Target, the bacterial UPF0102 protein CEN88_357: MGDARKILGFRGEKRAVQFLVRKNYQILDQNLRLKFGEIDILAADGDDIVIVEVKTKTGDEMGNPLEQIDKKKRKKLLLLAREIYRLYPDRNIRIDAIGIEDNKIDHIKNAVGFE

Starting nanobody and first template, numbered sequentially along the chain: QVQLVESGGGLVQPRGSLRLSCAASGFTVSLAAMSWYRQAPGKEREMVSTIPRRGGSVNYSDSVKGRFTISRDNAKNTVYLHMNSLKPEDTAVYYCNAIGPRNNPWGQGTQVTVSS

Predicted complex (target, then binder):
């Protein structure tokens, strides 16, 4: 049996993938391990290549996914974006957040800005 | 002039097998993330499998994991979907898609029908 925390995270990422596909995003990779960390979902939104950070919230957590991404995680996501830029140099790279809370999915585009 | 052409669909019995092909022209398949999607009548399009452009692991939806295999033949500039242990719920139009350096081409689709 997997850790309850891992199972919750897996279900959240699965729901996020289904959500993105319904919005006509194309899925490029999941749980992509790179030099500076792991990308939960890598997708395309038209011409944009999108790094998607998935956060599963309990009923006790407050704020949106943007408010839950601390400075250390934002720095790591920006390093990951530079690695993705090397793979897709002619594309705009964007970092989004998806928050999953019971029956709600919140999607925040450009949750982390560059420079 | 980027183009993806699927082939290999058809009518098959339950527990049967099919191999779908996606031939690319106008770009090199090793330079793109390649995916298979499917859409059944009255249902939303869903991701079936993705093979990344380099280094990464192939991905499968839970509904096909263990039964389907995606592969890439760079010499033929072609991506395959090997489908085994087919079920009636696998009936759908299967689409090939690429995310390349500049564009996101889709094929026109190939029908797979698994008789009930």
């Amino acid at each position: 049996m997997g850790d309850a925390r891992k199972i919750l995270g897996f279900r959240g990422e699965k729901r996020a993938v289904q959500f993105l596909v319904r919005k006509n995003y194309q899925i490029l990779d999941q749980n992509l391990r790179l030099k500076f960390g792991e990308i939960d979902i890598l997708a395309a939104d038209g011409d944009d290549i999108v790094i998607v950070e998935v956060k599963t919230k309990t009923g006790d957590e407050m704020g949106n996914p943007l408010e839950q991404i601390d400075k250390k995680k934002r720095k790591k996501l920006l390093l990951l974006a530079r690695e993705i830029y090397r793979l897709y140099p002619d594309r705009n790279i964007r970092i989004d957040a998806i928050g999953i809370e019971d029956n709600k999915i919140d999607h925040i585009k450009n949750a982390v800005g560059f420079e | 002039q980027v183009q993806l052409v699927e082939s290999g669909g058809g009518l098959v019995q339950p527990r049967g097998s099919l191999r779908l092909s996606c031939a690319a022209s106008g770009f090199t398949v090793s330079l793109a993330a390649m995916s298979w999607y499917r859409q059944a009548p009255g249902k939303e399009r869903e991701m079936v499998s993705t093979i990344p452009r380099r280094g990464g692991s192939v991905n499968y939806s839970d509904s096909v994991k263990g039964r389907f295999t995606i592969s890439r033949d760079n010499a033929k500039n072609t991506v395959y979907l090997h489908m085994n242990s087919l079920k009636p719920e696998d009936t759908a139009v299967y689409y090939c898609n690429a995310i390349g350096p500049r564009n996101n081409p889709w094929g026109q689709g190939t029908q797979v029908t698994v008789s009930s």

All structures and binding effects here are computed predictions, with no experimental test behind them.

## Mutant 1

Ile99 to Leu, Gly100 to Asp, Pro101 to Glu | predicted affinity: FLAT. In the binder's CDR3, Leu99 keeps target Gln26 and Leu28 but loses Ala44. Positions 100 and 101 give up their backbone hydrogen bonds to target Arg91, while Glu101 settles against target Leu87 and Tyr88. The binder shifts, with gains and losses apparently cancelling, and the template stays.

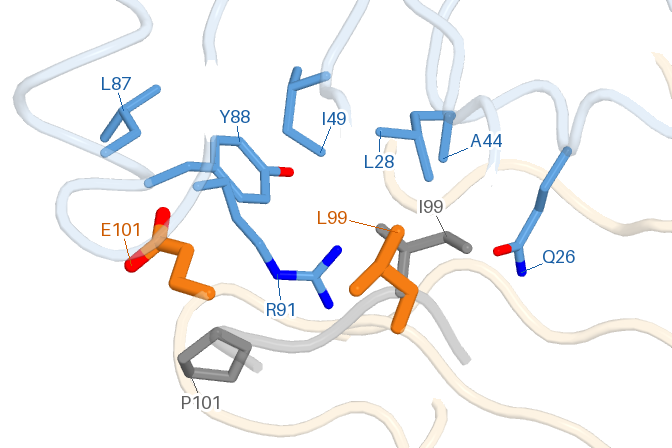
Ile99 to Leu and Pro101 to Glu near target Leu28, Tyr88 and Arg91, with old side chains gray, new ones orange and target residues blue. The close-ups each come from a single predicted structure, whose polar contacts are dashed; only those that persist from model to model count as bonds in the text.

## Mutant 2

Carrying Asn97 to Tyr, the binder is predicted to bind far worse than the template. Asn97 in CDR3 rests against target Gln26 and hydrogen-bonds to it. The mutant has no reliable placement, perhaps because a large ring cannot fit this close polar contact.

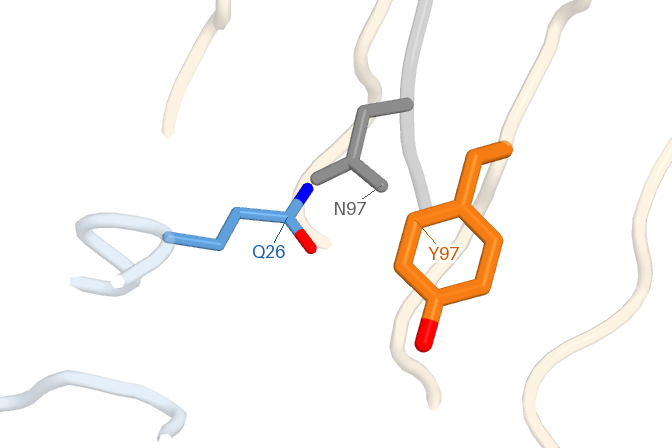
Asn97 to Tyr beside target Gln26.

## Mutant 3

Asn103 to Arg is likely a wash for predicted binding and is not kept. This CDR3 position hydrogen-bonds to target Arg91 through its backbone both before and after, which may be why the side chain matters little.

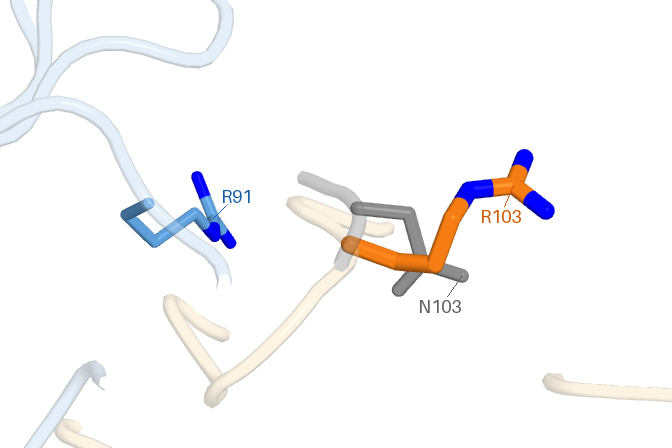
Asn103 to Arg beside target Arg91.

## Mutant 4

Pro101 to Ala | predicted affinity: DOWN, sharply. The backbone of Pro101 bonds to target Arg91, and with alanine no dependable binding mode emerges. Proline may help shape the loop, but mutant 1 tolerates glutamate here alongside two other changes, so lost rigidity is an incomplete explanation.

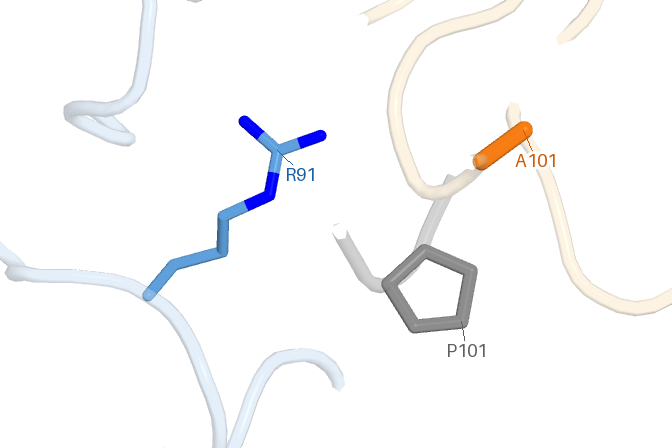
Pro101 to Ala, overlaid on the template's pose, with target Arg91.

## Mutant 5

Carrying Asn59 to Asp, the binder is expected to bind worse than the template. Asn59 in CDR2 lies against target Gln30, while the mutant's placement is uncertain. Aspartate has nearly the same shape, so its negative charge near target Asp29 is a plausible cause.

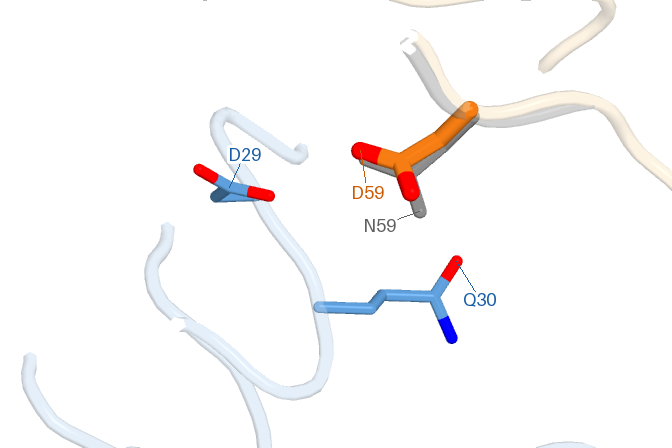
Asn59 to Asp, overlaid on the template's pose, with target Asp29 and Gln30.

## Mutant 6

Combining Asn97 to Thr, Ile99 to Leu and Asn104 to Asp is likely a large setback for predicted binding. In the template, Asn97 bonds to target Gln26, Ile99 touches target Gln26, Leu28 and Ala44, and Asn104 bonds to target Arg91 and the Gly46 backbone. The mutant does not dock convincingly, and no single change can be blamed.

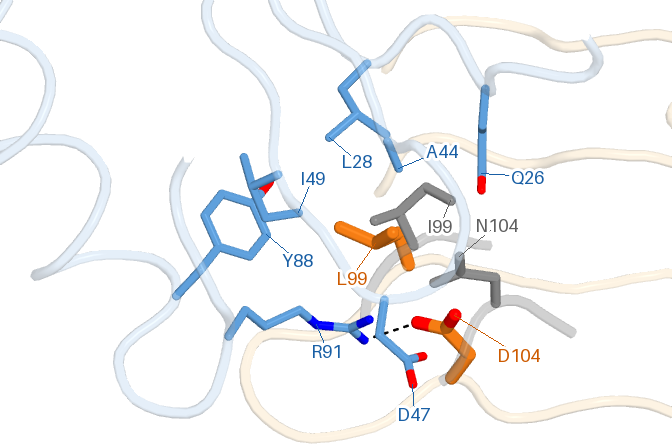
Ile99 to Leu and Asn104 to Asp among target Gln26, Leu28, Asp47 and Arg91.

## Mutant 7

Asn104 to Pro | predicted affinity: DOWN. Proline lacks the amide that links this CDR3 position to target Gly46 and Arg91, and it restricts the backbone. Either could matter, but the modelled complex is too uncertain to tell.

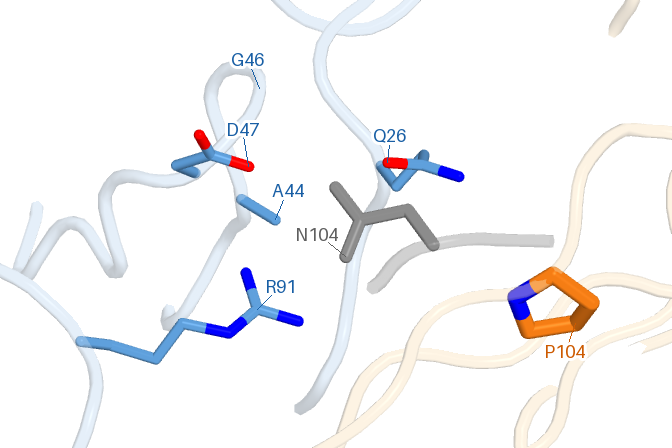
Asn104 to Pro, overlaid on the template's pose, with target Gly46, Asp47 and Arg91.

## Mutant 8

Carrying Arg53 to Gly, Ser57 to Val and Gly100 to Pro, the binder is predicted to bind far worse than the template. In CDR2, Arg53 leans on target Leu87 and Tyr88 and bonds to the Leu87 backbone, while Ser57 only grazes target Asp29. Proline might distort the backbone bond from position 100 to target Arg91, but no trustworthy pose is available to check.

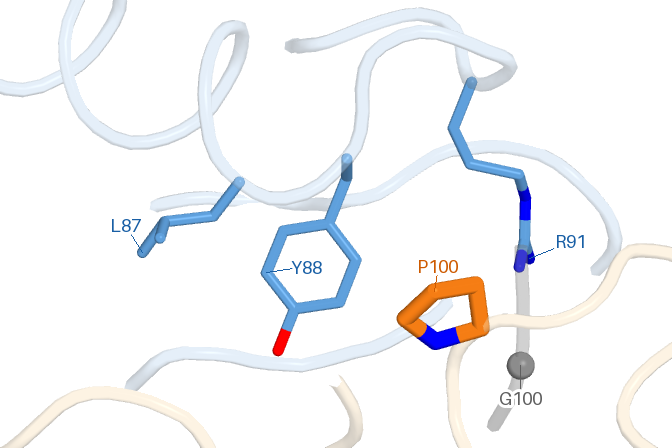
Gly100 to Pro near target Leu87, Tyr88 and Arg91.

## Mutant 9

Combining Thr50 to Phe, Asn59 to Lys and Arg102 to Gln is likely a wash for predicted binding. In CDR2, Phe50 trades a hydrogen bond to the target Ile27 backbone for broader contact along Ile27 to Gln30, and Lys59 only brushes target Asp29 and Gln30. Gln102 reduces a salt bridge with target Asp90 to a hydrogen bond. Extra packing may offset weaker polar contacts, and the template stays.

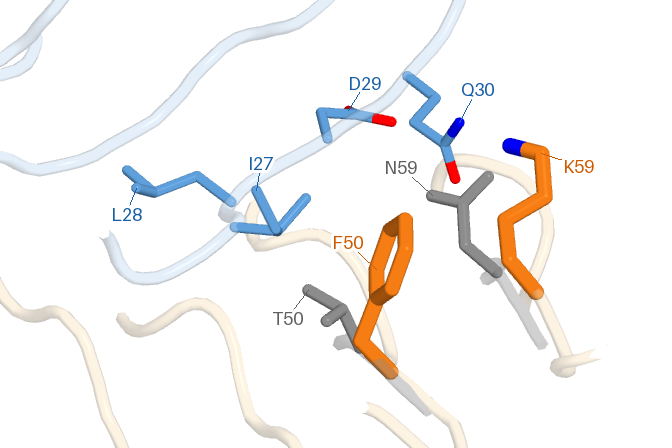
Thr50 to Phe and Asn59 to Lys along target Ile27 to Gln30.

## Mutant 10

Ala33 to Tyr, Gly100 to Met, Asn104 to Thr | predicted affinity: DOWN, sharply. Ala33 in CDR1 sits against target Leu28, while Gly100 and Asn104 both bond to target Arg91. The mutant finds no stable placement. Crowding at two small positions or loss of the Asn104 amide could each contribute.

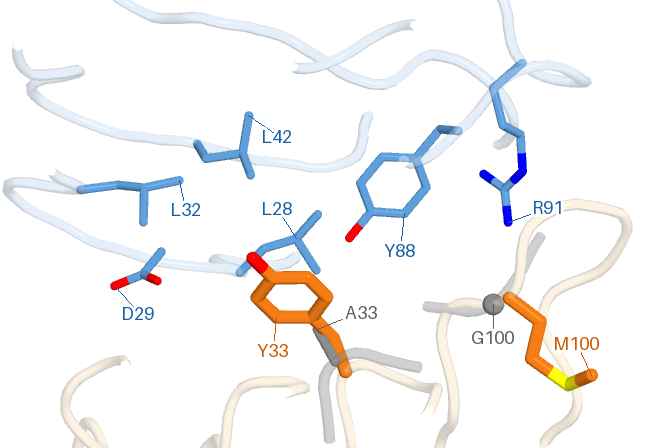
Ala33 to Tyr and Gly100 to Met near target Leu28, Tyr88 and Arg91.

## Mutant 11

Carrying Arg53 to Tyr, Gly100 to Tyr and Arg102 to His, the binder is expected to bind worse than the template. Rings replace one arginine lying on target Leu87 and Tyr88, another paired with target Asp90, and the glycine beside target Arg91. Added bulk may be responsible, though the new contacts cannot be read reliably.

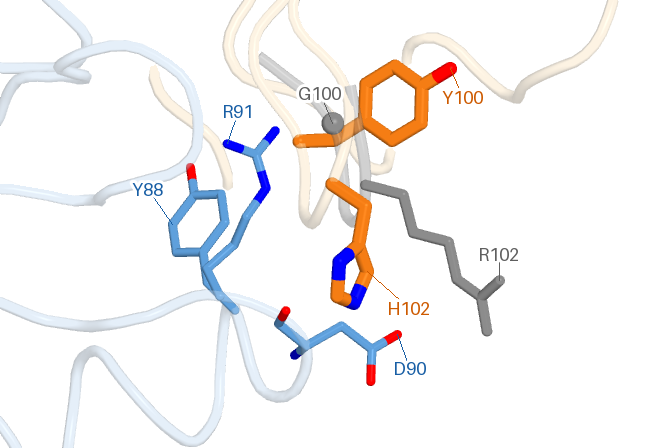
Arg102 to His and Gly100 to Tyr, overlaid on the template's pose, with target Tyr88, Asp90 and Arg91.

## Mutant 12

Arg53 to Trp is likely a setback for predicted binding. Flexible arginine reaches the target Leu87 backbone and lies along Tyr88, whereas the mutant has no well-defined pose. A broad, rigid ring may fit poorly here. The starting design remains the template.

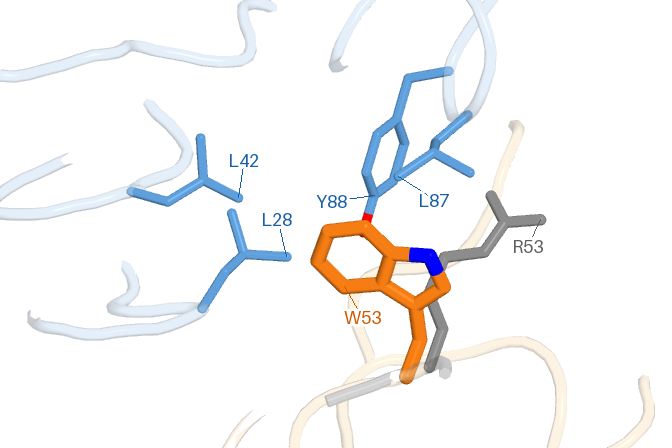
Arg53 to Trp near target Leu28, Leu87 and Tyr88.

## Mutant 13

Ile99 to Phe | predicted affinity: UP. Phe99 leaves target Gln26, keeps Leu28 and Ala44, and adds Asp47, Ile49, Tyr88 and Arg91. The ring seems to fill a partly hydrophobic hollow better than isoleucine or leucine can. In the framework, Met47 gains contact with target Val21, while Tyr37 and Arg45 each lose a hydrogen bond and Trp106 parts from target Gln26. This mutant becomes the template.

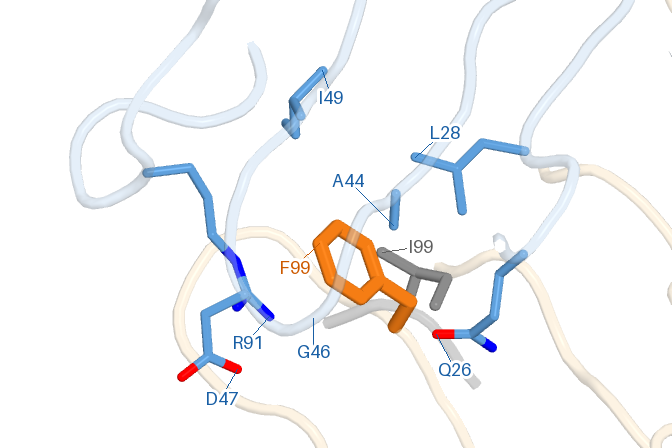
Ile99 to Phe among target Leu28, Ala44, Asp47, Ile49 and Arg91.

## Mutant 14

Carrying Met34 to Ala, Arg53 to Ile and Gly100 to Asp, the binder is predicted to bind better than the template. Where Arg53 touches target Tyr88, Ile53 lies against target Leu28 and pairs with it backbone to backbone, an arrangement suited to a hydrophobic strand residue. Asp100 retains the backbone bond to target Arg91. In CDR1, Met34 has no steady contact and Ala34 only skims target Gln26.

Binder Ser35 and Tyr37 gain contacts with target Gln26 and Asn24 respectively, while Pro52 loosens from target Asp29 and Arg102 loses its salt bridge to target Asp90. The three changes cannot be credited separately, and all pass into the new template.

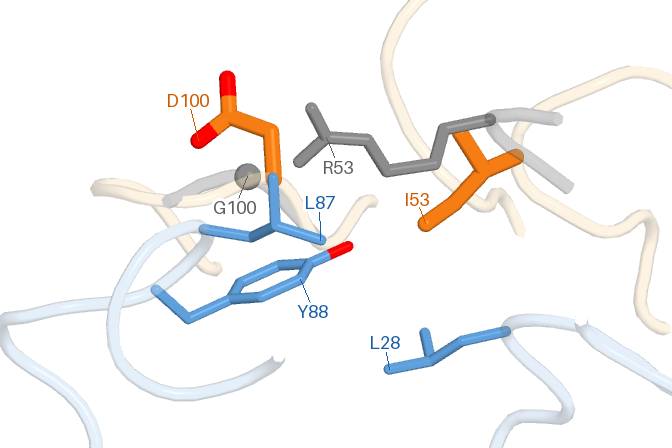
Arg53 to Ile and Gly100 to Asp with target Leu28, Leu87 and Tyr88.

## Mutant 15

Combining Pro52 to Thr, Gly56 to Asn and Ser57 to Ile is likely a setback for predicted binding. In CDR2, glancing contacts become closer ones, Thr52 with target Ile27 to Asp29 and Ile57 with target Gln30. Asn56 just reaches target Asp29, and binder Arg54 and Asn59 gain hydrogen bonds to target Gln30. These gains do not explain the decline. The template stays.

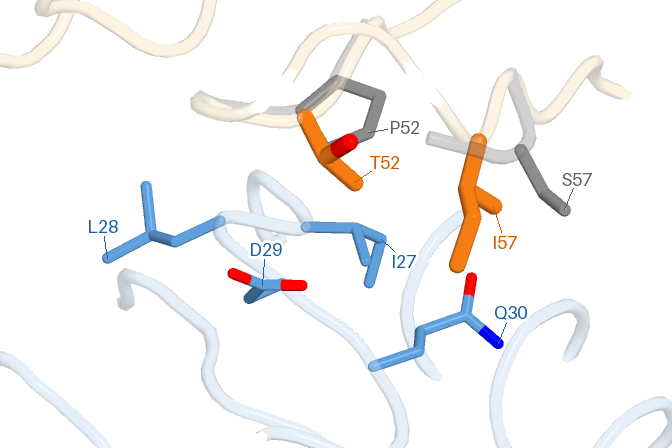
Pro52 to Thr and Ser57 to Ile along target Ile27 to Gln30.

## Mutant 16

Leu31 to Asp, Pro52 to Thr, Ser57 to Ile | predicted affinity: DOWN. Position 31 in CDR1 makes no lasting contact either way. Thr52 and Ile57 again press closer to target Ile27 to Gln30, and binder Asn59 bonds to target Gln30. The pair shared with mutant 15 is the probable cause, perhaps because proline holds CDR2 in shape, but neither change is tested alone.

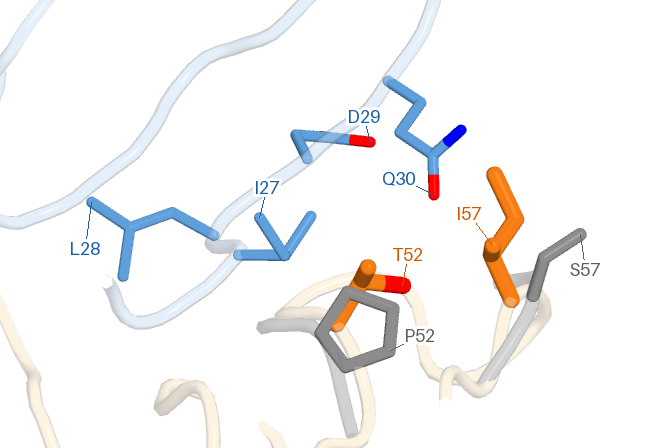
Pro52 to Thr and Ser57 to Ile beside target Ile27, Leu28, Asp29 and Gln30.

## Final design

Mutant 14 is the best overall, carrying Met34 to Ala, Arg53 to Ile, Ile99 to Phe and Gly100 to Asp. It is predicted to bind far better than the start, with moderate confidence in the modelled interface.

Final sequence: QVQLVESGGGLVQPRGSLRLSCAASGFTVSLAAASWYRQAPGKEREMVSTIPIRGGSVNYSDSVKGRFTISRDNAKNTVYLHMNSLKPEDTAVYYCNAFDPRNNPWGQGTQVTVSS

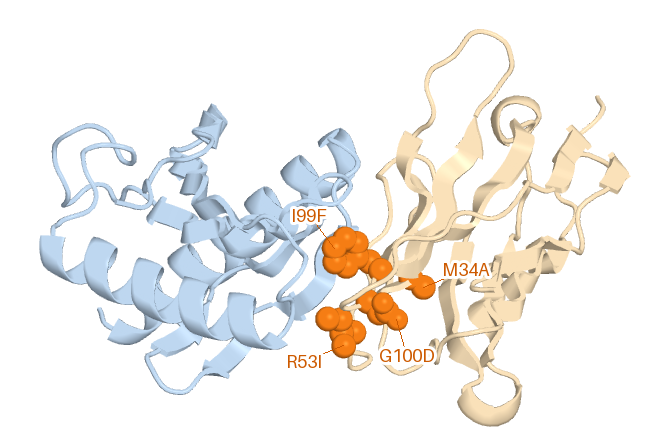
The final complex, with the target pale blue, the binder pale orange and side chains that differ from the start as orange spheres.

The predictions favor a binder that follows the target from Asn24 to Asp29 and sets a phenylalanine at position 99 among target Leu28, Ala44, Ile49 and Tyr88, the only gain traced to a single change. They also favor a branched hydrophobic Ile53 against target Leu28, at least together with Ala34 and Asp100. Compact amides suit binder positions 97 and 104, bonding to target Gln26 and to Gly46 and Asp47 respectively, while the CDR3 backbone, with Pro101 retained, holds target Arg91.

On the binder, the predictions disfavor Tyr97, Trp53, Asp59, Ala101 and Pro104, and probably the Thr52 and Ile57 pair, whose extra contacts come with weaker predicted binding.